Client: Which surface does my binder cover? The target is a ParB N-terminal domain-containing protein from Roseateles.

Target sequence: MTETVHRIFAPPAEAAGDLEQANTDAVRSQVRYLVAVRPIEFFRQSEIIDPAHVQELANRISALGLWTSALPVEAGSGYVMDGNHRLAAARLLGLRRLPCIPLQYGDKRIDVRCWASGRGYSYSELMGFVESEELLPYKTTRHAFMPNLPETEISVGLLR

Starting binder: GKKKKAKKLLKKFKKLYEKFAKKNGDKELIEDIEFALLVFEDYLENGKTEKAIAQIEYLIAFLQAYLKQ

Consultant: The binder's second helix lies across the target's strand residues A36, V37, R38 and R97 and the stretch from E153 to L159. Its third helix reaches target I8, F9 and P11. All structures and outcomes here are computed predictions, not measurements. Each design is made from the reference, the best binder so far, and compared with it.

Client: What happens if the binder changes F to M at position 35, A to Q at position 36 and Y to G at position 43?

Consultant: Predicted affinity decreases sharply, and no reliable pose emerges. Binder F35 sits against target V37, R97, I154, L158 and L159, a largely hydrophobic patch that may prefer a ring to flexible methionine. Glycine also removes Y43's hydrogen bond to the target's E153 backbone and can destabilize a helix.

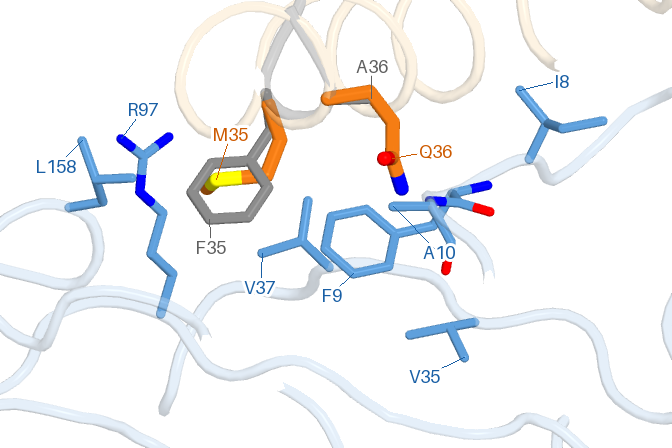
F to M at position 35 and A to Q at position 36 near target F9, V37 and R97, with old side chains gray, new ones orange and target residues blue. These views use one predicted model apiece and draw its polar contacts as dashes; the discussion ignores those that don't recur across predictions.

Client: And E to M at position 50, E to Q at position 57 and A to V at position 61?

Consultant: That ranks worse. None of these third-helix positions had a steady contact. As the pose shifts, binder V61 meets target A15, and Q57 grazes target A16 and E20, which doesn't explain the decline.

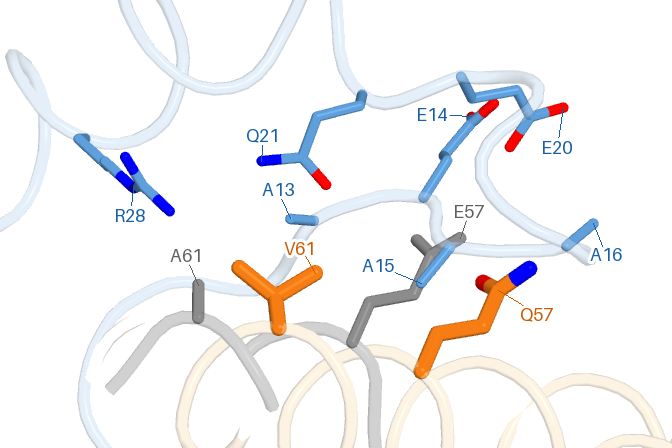
A to V at position 61 and E to Q at position 57 near target A15, A16 and E20.

Client: How about D to E at position 32, L to V at position 38 and I to L at position 53?

Consultant: It is expected to be a much weaker binder, with no dependable placement. Binder D32 hydrogen-bonds to the target's V37 backbone and forms a salt bridge with target R38, so a longer side chain may not fit. The other positions had little or no contact.

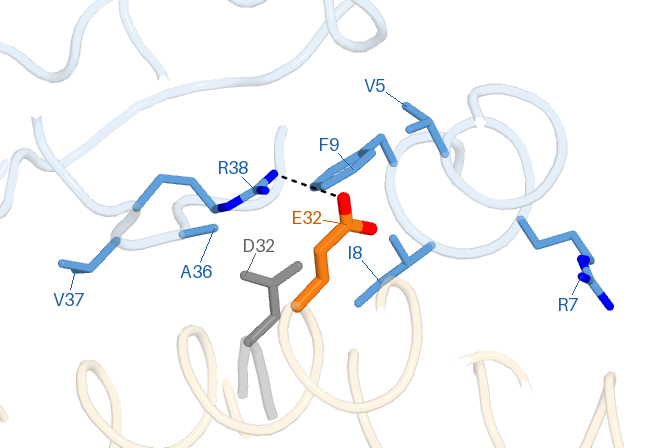
D to E at position 32 near target A36, V37 and R38.

Client: What of V to G at position 39, I to L at position 53 and F to Y at position 62?

Consultant: These are expected to hurt badly, leaving the pose uncertain. Binder V39 only brushed target L158, but glycine could loosen its helix. Tyrosine also adds a polar hydroxyl where binder F62 rested on target I8.

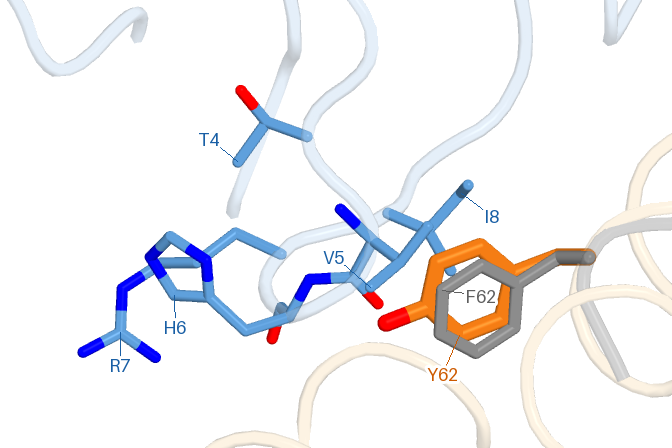
F to Y at position 62 near target R7 and I8.

Client: Take E to F at position 28, L to A at position 38 and Y to H at position 43.

Consultant: Predicted affinity decreases. Binder H43 touches target E153 without tyrosine's backbone hydrogen bond, and F28 loses a faint contact with target R38. The pose shifts, taking binder Y58 off target F9. The missing hydrogen bond may contribute.

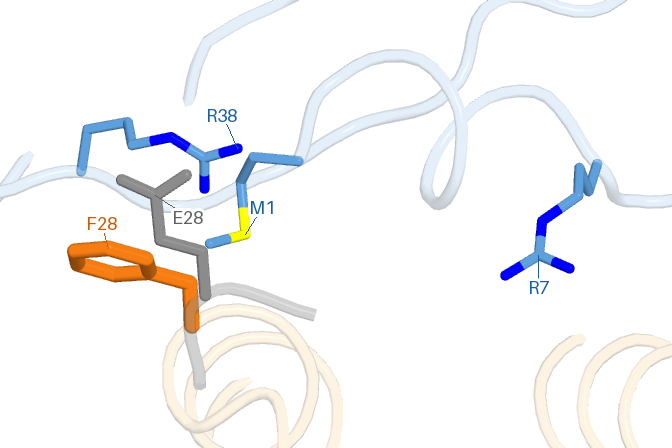
E to F at position 28 near target R7 and R38.

Client: What about D to T at position 32, L to E at position 38 and E to K at position 50?

Consultant: This ranks better and becomes the reference. In a shifted pose, binder T32 gives up the salt bridge to target R38, but keeps the V37 backbone hydrogen bond and adds contact with target F9. Binder E38 pairs with target R97, which leucine hardly reached, while K50 makes no steady contact. The new charge pair plausibly helps, though its share can't be separated.

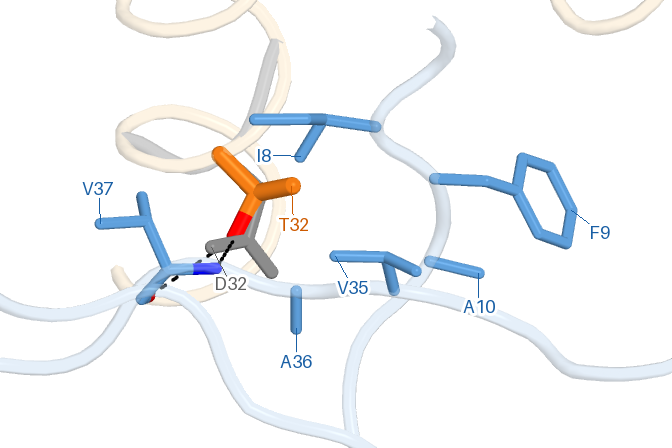
D to T at position 32 near target F9, A36 and V37.

Client: And L to W at position 29, F to Y at position 35 and Y to F at position 66?

Consultant: Predicted affinity decreases greatly, and the binder has no trustworthy pose. A hydroxyl at position 35 may be hard to bury in its hydrophobic patch, and tryptophan may crowd the spot where binder L29 met target P11. Binder Y66 only skimmed target D18.

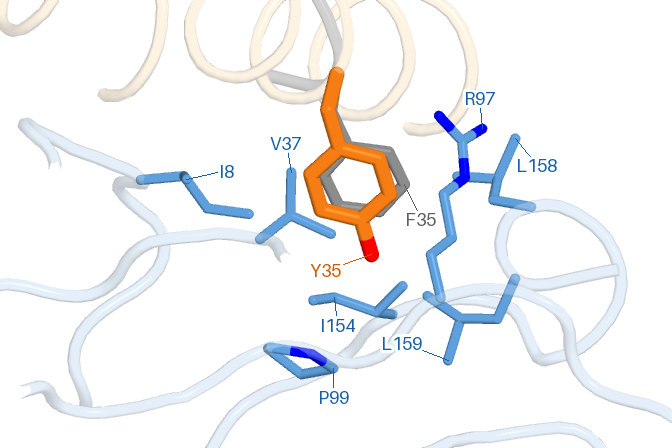
F to Y at position 35 near target V37, R97 and I154.

Client: Suppose L to Y at position 29, E to R at position 31 and Y to K at position 58.

Consultant: That ranks far worse, with no convincing pose. Binder Y58 lay against target R7, F9, V27 and V31. Lysine replaces its ring with a positive charge, probably a poor match for an arginine and hydrophobic neighbors, although the other mutations may contribute.

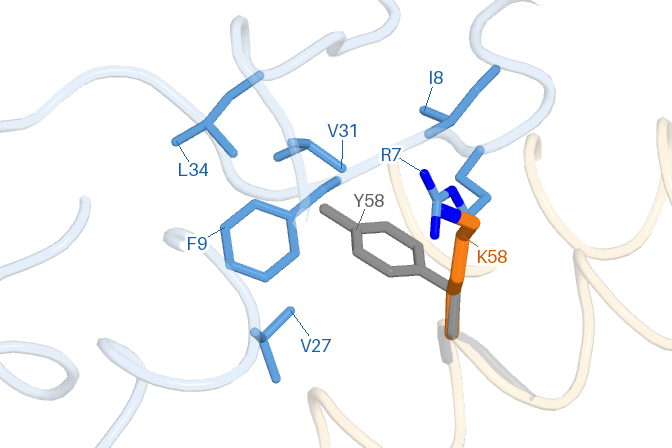
Y to K at position 58 near target R7, F9, V27 and V31.

Client: How does the binder fare with A to H at position 36, K to E at position 50 and A to N at position 61?

Consultant: It is expected to be a stronger binder and becomes the reference, keeping T32 and E38. Binder H36 rests on target V35 and hydrogen-bonds to its backbone, whereas alanine just grazed target I8. N61 lightly touches target Q30 and V31, and the restored E50 has no steady partner.

The pose shifts too. Binder D26 and E28 reach target D18 and L19, and Y58 hydrogen-bonds to the target's Y33 backbone, while contacts with target R7 and F9, and between binder F35 and target L158, drop away. Satisfying exposed backbone groups may underlie the gain.

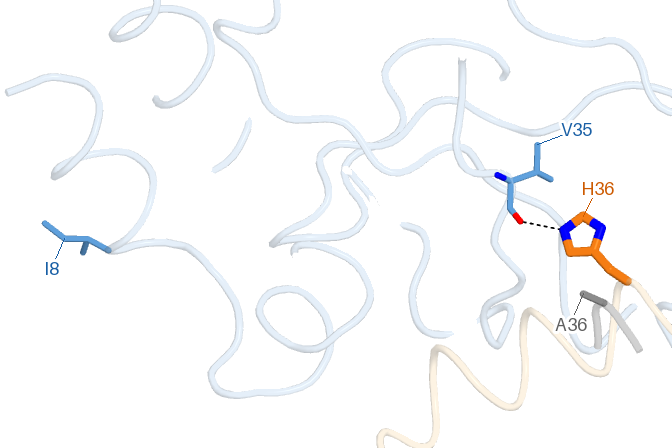
A to H at position 36 near target I8 and V35.

Client: What about L to F at position 29, T to V at position 32 and Y to M at position 66?

Consultant: They are expected to hurt considerably. Valine resembles threonine in shape but lacks its hydroxyl, and the hydrogen bond to target V37 disappears. Binder F29 and M66 leave target A22 for I8 as the pose shifts, and binder D42 loses its hydrogen bond to target S155.

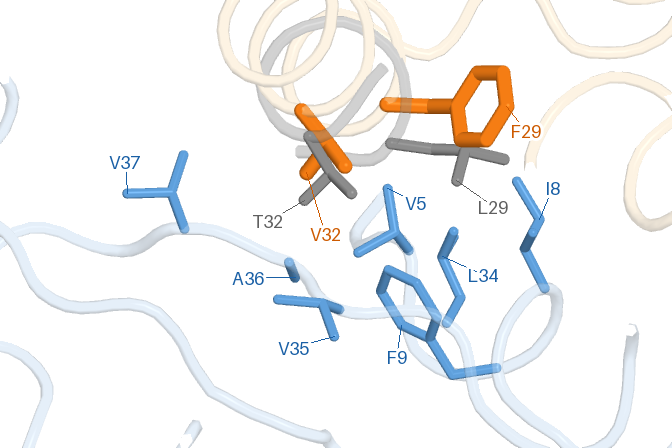
T to V at position 32 and L to F at position 29 near target I8, L34 and A36.

Client: And E to Y at position 31, Y to E at position 43 and Y to H at position 58?

Consultant: Predicted affinity decreases steeply, and the binder adopts a different pose. Its Y31 gains a hydrogen bond to target R97, but E43 loses target E153, perhaps through charge repulsion. Binder H58 moves to target F9, giving up tyrosine's hydrogen bonds to the target's Y33 and V35 backbone.

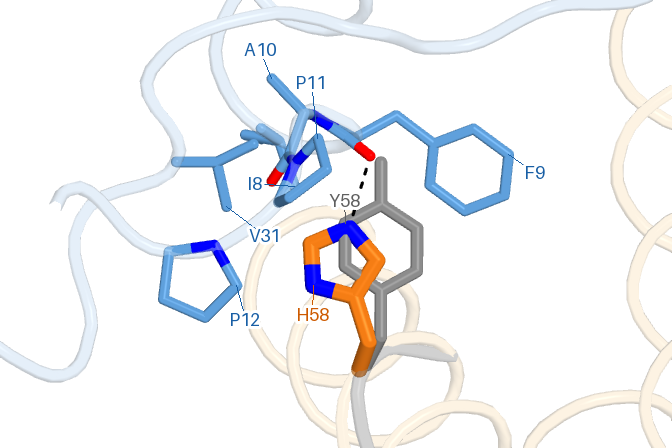
Y to H at position 58 near target F9, P11 and V31.

Client: Consider E to Q at position 28, F to W at position 35 and K to Q at position 48.

Consultant: This ranks much worse. The neutral glutamines lose the salt bridges from binder E28 to target R38 and binder K48 to target E153. The bulkier W35 keeps target V37 and I154 but trades R97 and L159 for V35 and P99. The pose shifts, and binder D42 loses its bond to target S155.

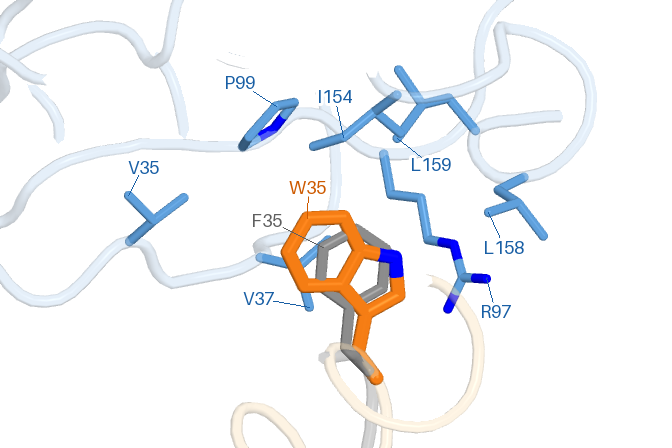
F to W at position 35 near target V37, P99 and I154.

Client: What do E to R at position 28, E to R at position 31 and D to T at position 42 do?

Consultant: A far weaker binder is expected, with no settled pose. Reversing the charge at 28 could turn attraction to target R38 into repulsion. Binder E31 had little contact, but threonine may not reproduce D42's hydrogen bond to target S155.

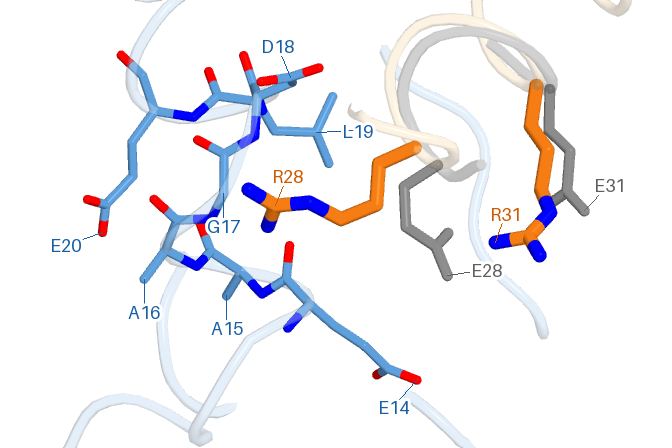
E to R at positions 28 and 31 near target D18, L19 and E20.

Client: And E to V at position 28, L to N at position 29 and F to K at position 35?

Consultant: Predicted affinity decreases dramatically, and the placement is unreliable. Valine cannot form a salt bridge with target R38, asparagine is a polar substitute against target L19 and A22, and lysine would bring positive charge into the hydrophobic patch beside target R97.

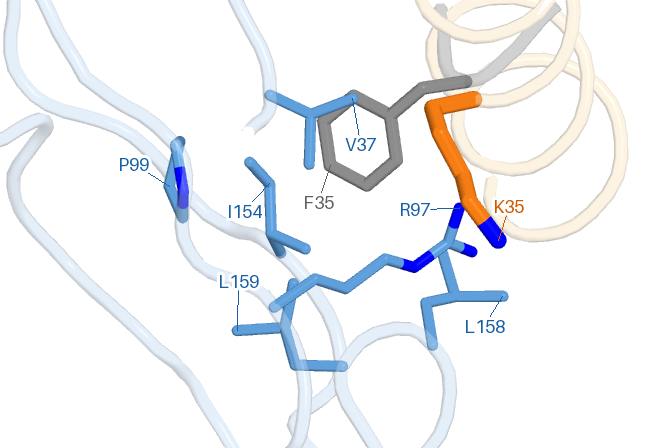
F to K at position 35 near target V37, R97 and I154.

Client: How about E to D at position 28, E to D at position 31 and A to M at position 65?

Consultant: It ranks about the same, so the reference stays. Binder D28 keeps the salt bridge to target R38, suggesting that charge matters more than length there. D31 still grazes target V37, and M65 trades target V27 and Q30 for I8. In the shifted pose, contacts with target M1, T2 and V5 may offset those lost at D18, L19 and V31.

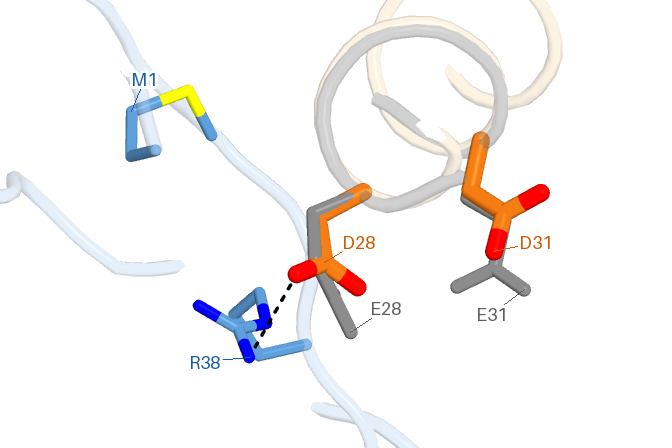
E to D at positions 28 and 31 near target M1 and R38.

Client: What about N to Q at position 24, F to L at position 62 and Y to H at position 66?

Consultant: These are expected to hurt. Binder F62 covered target A22, V27 and L34, Y66 lay on target A22, and N24 brushed target D18. The pose shifts and none of the replacements holds a steady contact, perhaps because the smaller side chains at 62 and 66 fall short.

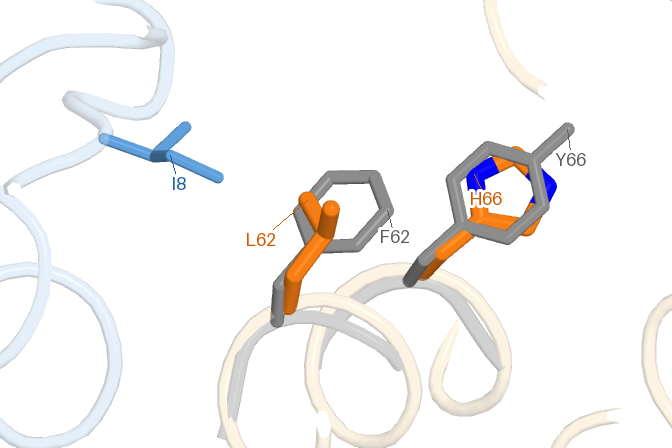
F to L at position 62 and Y to H at position 66 near target I8.

Client: And T to V at position 32, F to M at position 62 and Q to A at position 69?

Consultant: That is expected to be a weaker binder. Its V32 again lacks the hydrogen bond to target V37, and M62 retains only target L34. A69 touches target N23 but loses glutamine's hydrogen bonds to target T24 and the Q21 backbone. The shifted pose also brings binder D26 near the like-charged target E20.

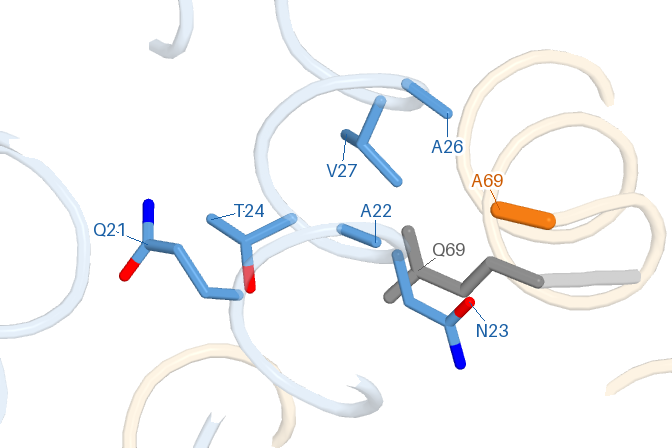
Q to A at position 69 near target Q21, N23 and T24.

Client: What happens with F to P at position 35, K to Q at position 48 and Y to R at position 66?

Consultant: It ranks far worse, without a credible pose. Proline removes the ring from the hydrophobic patch and probably kinks the second helix. Glutamine cannot keep the salt bridge to target E153, and arginine replaces the ring that lay on target A22.

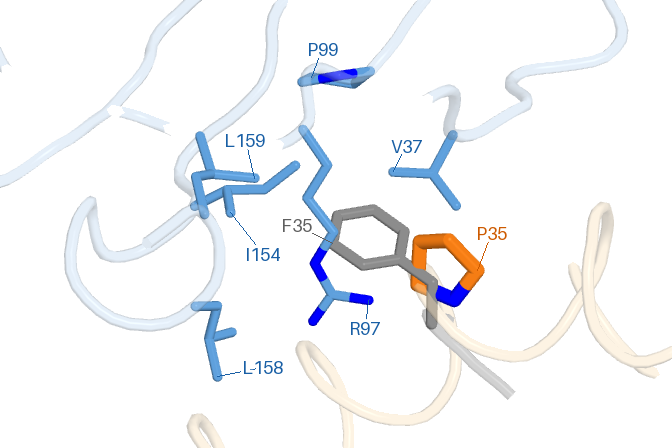
F to P at position 35 near target V37, I154 and L159.

Client: Which design is best overall?

Consultant: The one carrying D to T at position 32, A to H at position 36, L to E at position 38 and A to N at position 61. It ranks far better than the start, and its modelled interface is confident.

Final binder: GKKKKAKKLLKKFKKLYEKFAKKNGDKELIETIEFHLEVFEDYLENGKTEKAIAQIEYLINFLQAYLKQ

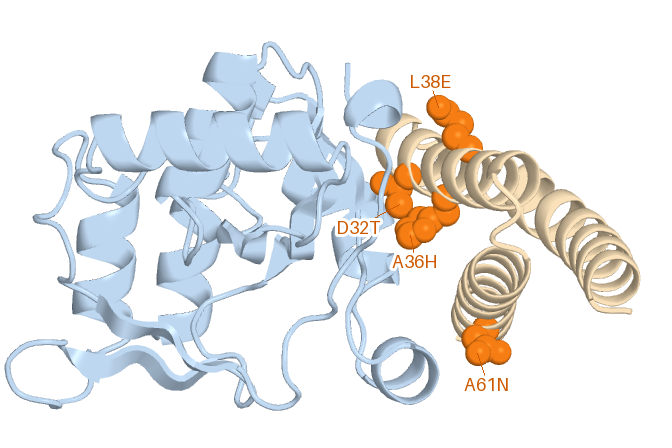
The whole final complex, with the target pale blue, the binder pale orange and side chains that differ from the start as orange spheres.

Client: So what does this target want from a binder?

Consultant: Mutations came in groups, so each preference is an inference. The predictions favor phenylalanine at binder position 35, against target V37, I154 and L159; every design replacing it ranks far worse. Around it they favor hydrogen bonds to the target's backbone, from binder T32, H36, Y43 and Y58, plus binder D42's bond to target S155.

They also favor complementary charges: acids at binder positions 28 and 38 facing target R38 and R97, and lysines at 48 and 51 facing target E153. Binder L29, F62 and Y66 supply hydrophobic contact around target A22, and Q69 adds hydrogen bonds near target T24.

The predictions argue against glycine or proline in the second helix, losing the hydrogen bond at 32, removing the acid at 28, and replacing the aromatic side chains at 35, 43, 58 and 62.